Designing a Minibinder Against Ribosome-Binding Factor A

The surface that concerns us lies on ribosome-binding factor A, from the Terrabacteria group. It runs from a helix bearing charged side chains and an exposed phenylalanine, across strands lined with threonines and hydrophobic residues, to a helical stretch near the end of the chain. A helical minibinder of 94 residues covered it. All structures here were modelled, so every effect on binding is a prediction rather than a measurement.

The target sequence: MGFKQERMENAIHREVGRILFEEVKDERLRFVTITTVRLTTDLSLATIYYRVIGSDEQISSTKENLLEAKGFIRKMLSNVLKVKRVPDLIFKYDESIEYGERIDKIIEDINEKK

The starting binder: SLEKKVLREYLFHGIQFARIFYHVKKAGNVDEKEIRKHLKMEKGFMKEFLEEEGASPSKVDKIGQALYDLLMKLDAEEIEKLILAMREAFAALN

Predicted complex (target, then binder):
Amino acid sequence: MGFKQERMENAIHREVGRILFEEVKDERLRFVTITTVRLTTDLSLATIYYRVIGSDEQISSTKENLLEAKGFIRKMLSNVLKVKRVPDLIFKYDESIEYGERIDKIIEDINEKK
Amino acid sequence: SLEKKVLREYLFHGIQFARIFYHVKKAGNVDEKEIRKHLKMEKGFMKEFLEEEGASPSKVDKIGQALYDLLMKLDAEEIEKLILAMREAFAALN
């Protein structure tokens, strides 16, 4: 069950990363790093988590810049993915590096103390 | 050329991995498990590219390990400088 979802998550991760790195016209988006892609089990929605190397101002503006580029990114994805329907895209700033890593580590530490 | 295409792809995936390292180092909590997960993913992408191009993936693991070892020694500011140098190299190969 998870093979198709995981393979598509990986493909979206790789291809969106490339589109932002060298296909978009907006040079500000070329500093965006994709950290994780979460695809719904019905494959209809991809949440794309990102980080930005830059100031707080650059981080804030990147959210709007990604929204403006979403249609282009989805179109480029449709050209490279061999699927009938490209999932809808949501871009979220990845706060897990500060919080999620810590939470995941705590959970792992609890499990390993069995 | 294929040689340039391969070098650009190594740089692309190296840059993506180095950026993850940058963010982890900047946060001040180096989670080795999370970093290794990203390294494995970027190596996998590189191996798939090489196989599709008919090129050998035999050096990917050694190159990935060397980059990991280098990045572990650098602070976030040094990693940022390395990323800029890699991007310059990437652009020069176009």

The binder's first helix lay across the site, reaching from target R18 and F21 to I53 and E98. Its second helix met target N10, H13, R14 and T35, and its fourth met F21, R30 and I53. At each step, a script edited the best design so far, which I will call the reference.

1. On a first look, R19M seemed to help predicted binding. In the binder's first helix, the arginine had rested against target F21, F31 and T33 and hydrogen-bonded to the backbone of R30 and V32. Methionine gave up those bonds and F21, kept F31 and T33, and reached I53. Among other shifts, binder Q16 gained a hydrogen bond to target T33, and binder L84 met F31. This largely hydrophobic patch probably suited an uncharged side chain. The variant became the reference.

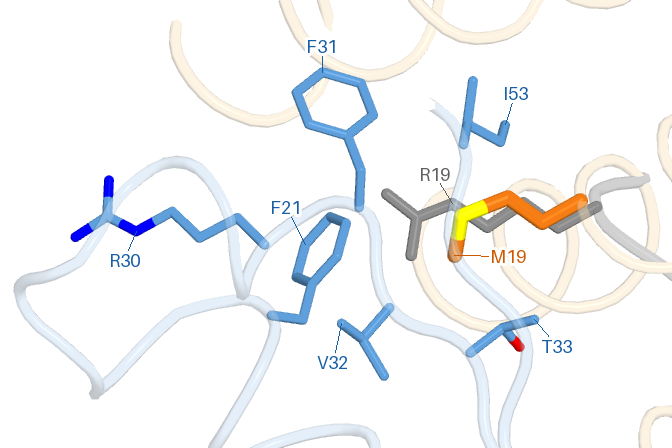
R19M among target F21, F31, T33 and I53, with the old side chain gray, the new one orange and target residues blue. In every panel, a dashed line is a polar contact in that particular model; some don't hold up in repeat predictions, and the text doesn't count them.

2. With E9K+D31L, predicted binding went down sharply. Binder E9, in the first helix, had formed a salt bridge with target R18, while the loop residue D31 had no lasting partner. The variant could not be placed reliably on the target. Setting lysine opposite arginine was the likelier cause, although neither edit was tested alone. Both were dropped.

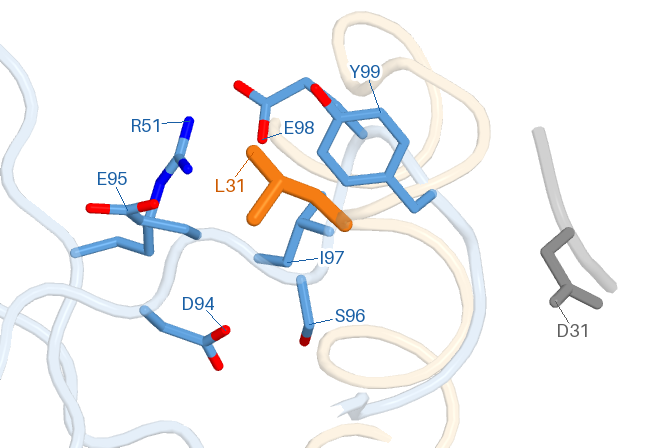
D31L near target R51, I97 and E98, with the variant laid onto the reference pose.

3. The sequence containing Y22T+A27K was predicted to bind far more loosely. Both positions lay in the first helix. Threonine still touched target I53, as tyrosine had, while position 27 moved from target E98 to I97. Losing the broad ring may have thinned the packing, or lysine may have been too long for alanine's place, but the contacts did not settle which. The reference stood.

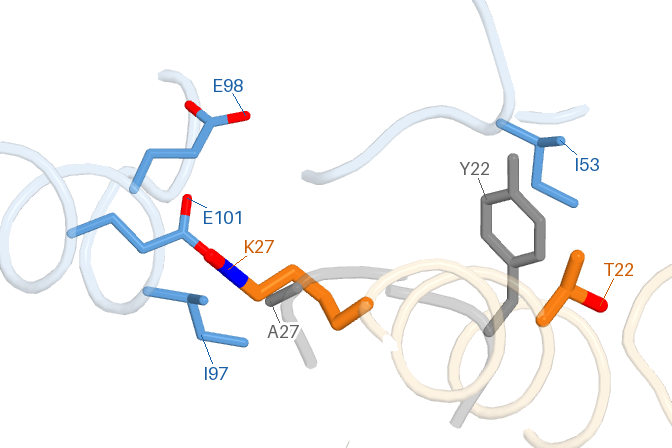
Y22T+A27K with target I53, I97, E98 and E101.

4. Swapping in F90H left an about equally good binder in the prediction. In the fourth helix, histidine lay against target F21 and E22 just as phenylalanine had. One flat ring could apparently stand in for another, despite its greater polarity. With no clear gain, the reference kept F90.

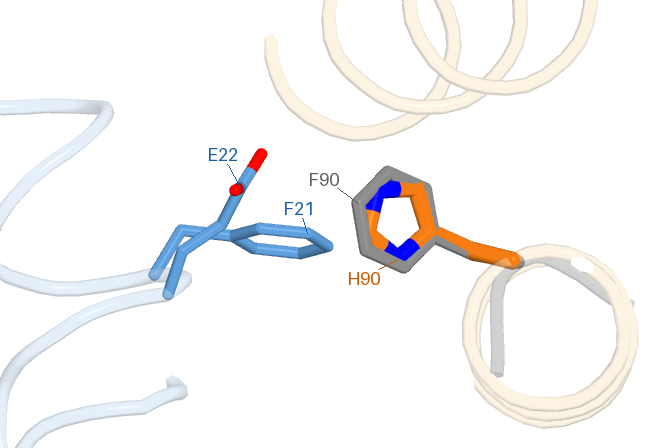
F90H beside target F21 and E22.

5. The F90L variant was compared with the reference, and its computed binding was judged far worse. Leucine held on to target F21 but lost E22. Set beside the histidine result, this suggested that hydrophobicity alone was not enough: a branched side chain seemed unable to span the two target residues as a flat ring did. The edit was discarded.

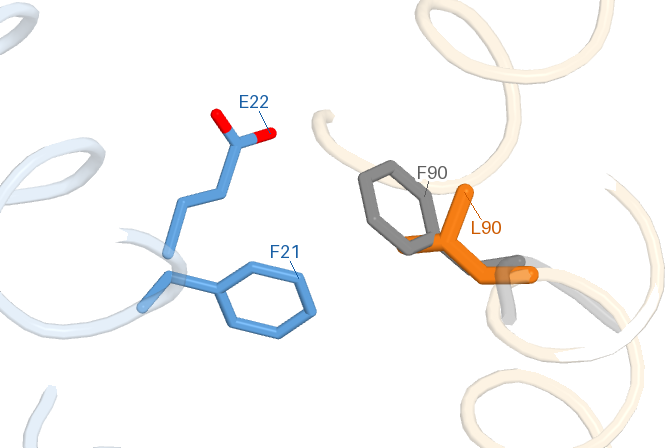
F90L beside target F21 and E22.

6. At a glance, H23F seemed to hurt predicted binding. The histidine, in the first helix, had sat against target R51, V52 and I53. Phenylalanine kept these and added T33 and I97, so touching more of the target did not make a better design. Perhaps the smaller, polar ring better suited a spot beside arginine and threonine. H23 stayed.

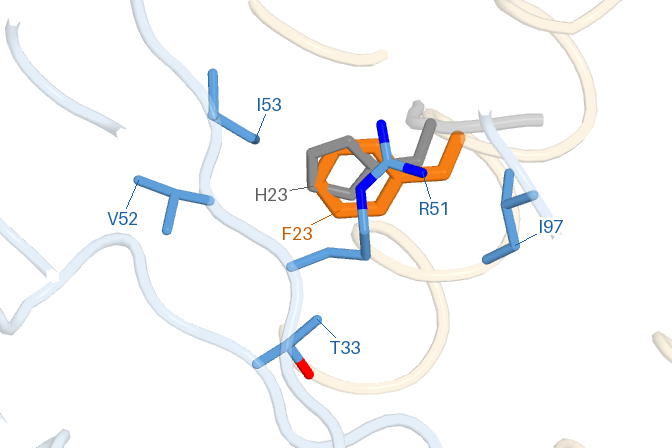
H23F among target T33, R51, V52, I53 and I97.

7. For E9D+F12P+E34D, modelled binding fell steeply, and no dependable pose emerged. Binder F12 had covered target G17, R18 and F21, where glycine leaves room for a ring. Proline removed that ring and probably disturbed the first helix. Aspartate also shortened position 9's reach toward target R18, whereas E34, in the second helix, had made no steady contact. The effects could not be separated, and no edit was kept.

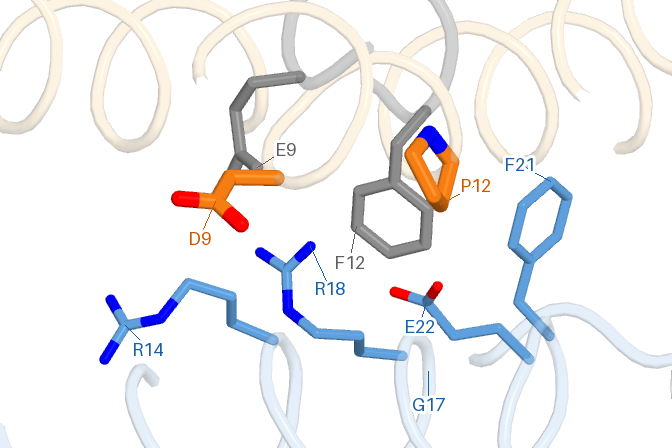
E9D+F12P near target G17, R18 and F21, with the variant laid onto the reference pose.

8. The sequence carrying F12R+M19L+I20N was expected to bind much more loosely. In the reference's first helix, F12 had covered target G17, R18 and F21, M19 had met F31, T33 and I53, and I20 had touched T35. The variant had no trustworthy placement. A positive charge beside target R18 and a polar replacement for isoleucine were both plausible liabilities, while leucine's own effect remained unknown. The reference was unchanged.

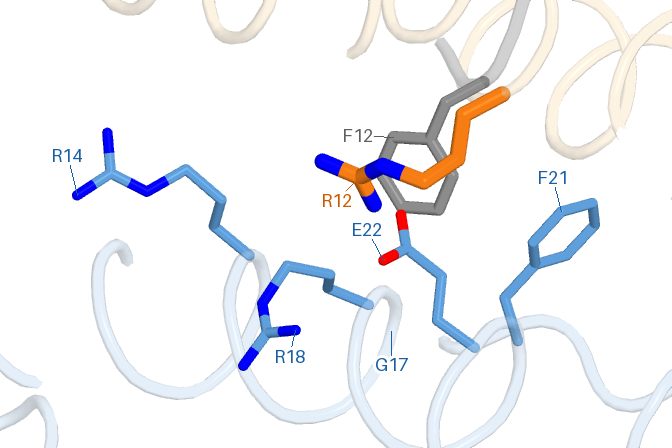
F12R with target R14, G17, R18, F21 and E22.

9. Introducing F12E+M19R+A27Y left a far weaker predicted binder, again without a reliable pose. Charged side chains replaced both the ring over target G17 and F21 and the methionine on target F31, and a bulky tyrosine replaced the alanine against target E98. Arginine at 19 had already fared worse than methionine in step 1, but its share of this loss was unclear. All three edits were set aside.

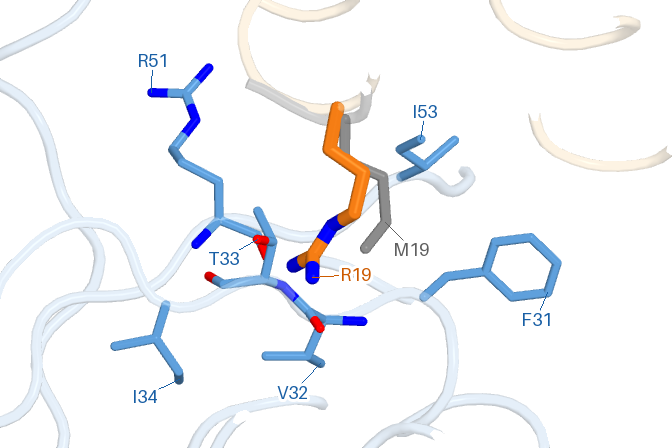
M19R near target F31, T33 and I53, with the variant laid onto the reference pose.

10. Weighed against the reference, A27H+F90W was judged worse in predicted binding. Tryptophan still met target F21 and E22, while position 27 traded target E98 for I97. Binder H23 gained a hydrogen bond to target T33, but Q16 lost its own, and binder R8 lost its salt bridge to target E22. Either larger side chain might have nudged the binder out of its fit. Neither was retained.

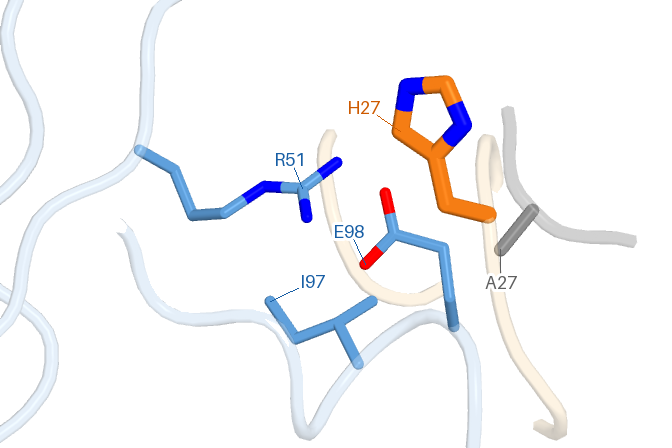
A27H with target R51, I97 and E98.

11. A quick look at R87M+F90H suggested that it helped modelled binding. In the fourth helix, methionine stayed on target F21 and F31 while giving up arginine's contact with R30, including a backbone hydrogen bond. Histidine kept the packing on target F21 and E22 and added a hydrogen bond to E22. Since F90H alone had been neutral, the gain pointed to R87M, by itself or together with histidine. As in step 1, methionine seemed to suit these aromatic rings better than arginine. Both edits entered the reference.

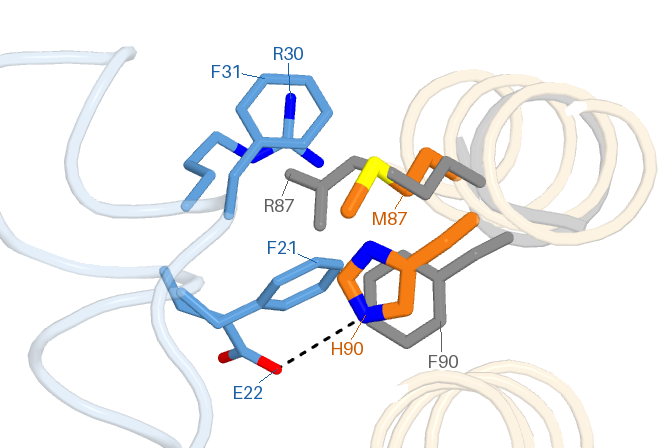
R87M+F90H with target F21, E22, R30 and F31.

12. With I20L+F45P, predicted binding dropped a long way, and the binder adopted a different pose. F45, in the second helix, had rested on target N10 and R14, whereas proline only grazed R102. Position 20 moved from target T35 to F31. Proline lacks the backbone hydrogen that a helix needs, making it the likelier cause, though it was not isolated. The reference held.

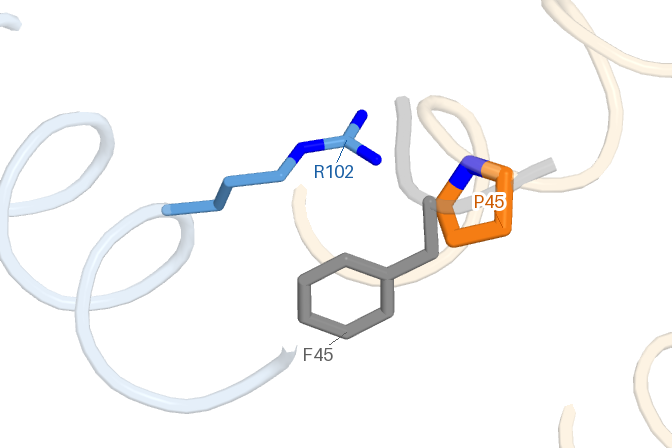
F45P and target R102, with the old binder laid onto the new pose.

13. The sequence containing F21V+V24Y+F45W bound more tightly in the prediction. Tryptophan kept target N10 and R14, extended to H13 and hydrogen-bonded to N10, which phenylalanine's ring could not do. In the first helix, tyrosine reached target I97 where valine had lacked a partner, and binder position 21 had no steady contact before or after. Binder A27 also settled against target E98, and binder N29 bonded to the backbone of I97. Larger aromatics plausibly secured both ends of the site, but no single edit could be credited. All three were carried forward.

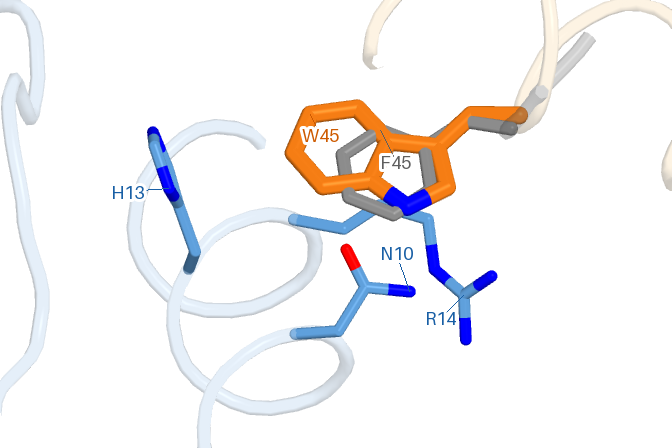
F45W with target N10, H13 and R14.

14. Swapping in M41K+E80L+H90F left predicted binding about as good as before. In the second helix, methionine had leaned on target H13, while lysine only brushed N10 and H13. In the fourth, leucine touched target I53 as glutamate had, and phenylalanine lost histidine's hydrogen bond to E22. Binder R8 gained a salt bridge to target E22, and W45 lost its bond to target N10. Gains and losses may have cancelled, and the reference stayed.

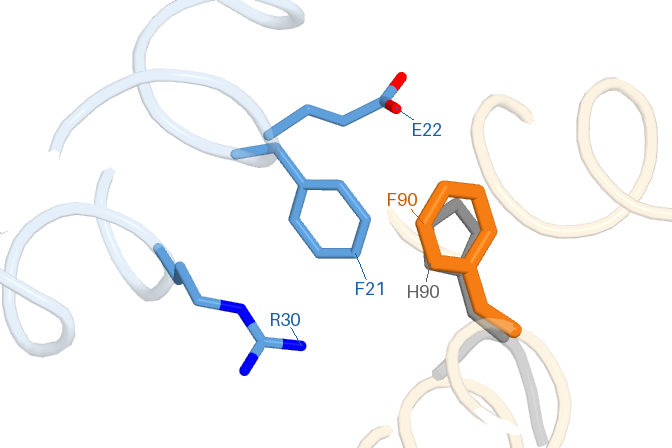
H90F with target F21, E22 and R30.

15. The M19F variant was set against the reference, and its computed binding was judged about equivalent. Methionine by then touched target F31 and T33. Phenylalanine kept T33 and exchanged F31 for F21 and I53, while binder H23 gained a hydrogen bond to target T33. The patch apparently accepted either hydrophobic shape. M19 remained.

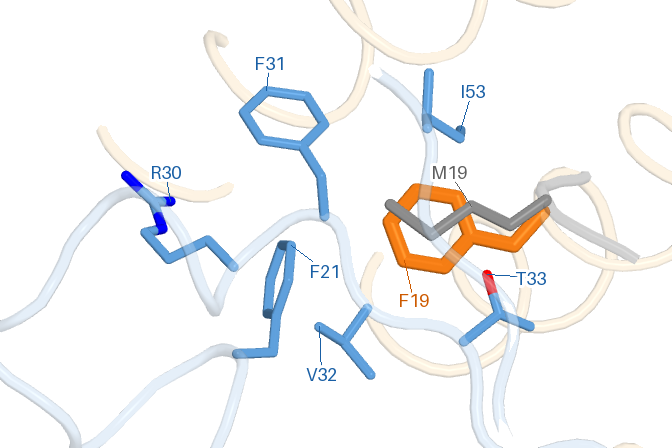
M19F among target F21, F31, T33 and I53.

16. On inspection, H38Q seemed neutral for predicted binding. In the second helix, histidine had rested against target T35, and glutamine instead hydrogen-bonded to that residue's backbone. One modest interaction seemed to replace another of similar worth, and the reference kept H38.

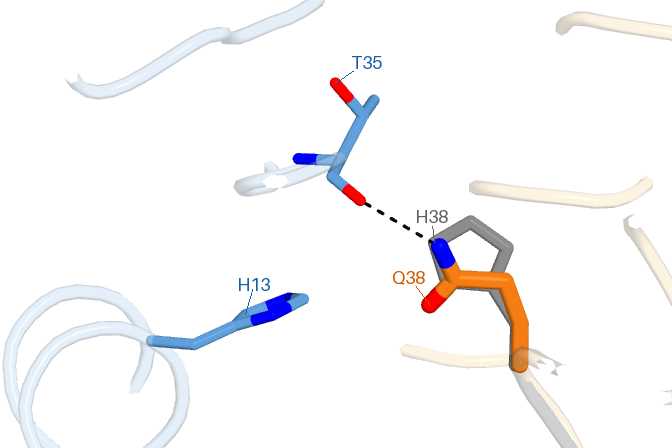
H38Q with target H13 and T35.

The best design overall came from step 13. It carried R19M+F21V+V24Y+F45W+R87M+F90H and was predicted to bind far better than the start, with a confidently modelled interface.

Its sequence: SLEKKVLREYLFHGIQFAMIVYHYKKAGNVDEKEIRKHLKMEKGWMKEFLEEEGASPSKVDKIGQALYDLLMKLDAEEIEKLILAMMEAHAALN

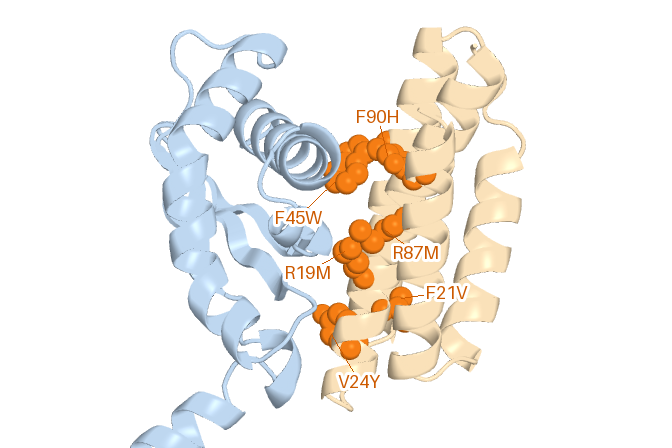
The whole final complex, with the target pale blue, the binder pale orange and side chains that differ from the start as orange spheres.

So what did this target want from a binder? At the centre, around target F21 and F31, the predictions favored hydrophobic side chains over arginine: methionine or phenylalanine at binder position 19, and methionine at 87. At binder 90 they favored a modest flat ring, histidine or phenylalanine, against target F21 and E22, and at 23 they preferred histidine to phenylalanine. Position 38 accepted histidine or glutamine.

Evidence from combined edits was less direct. It favored keeping binder F12 over target G17, binder E9 opposite target R18, and binder Y22 on target I53, with a small residue at 27. At the edges, it favored large aromatics, binder Y24 on target I97 and binder W45 on target N10, H13 and R14. The predictions argued against leucine at binder 90 and, more tentatively, against charge at 12, a positive residue at 9, and proline within the contacting helices.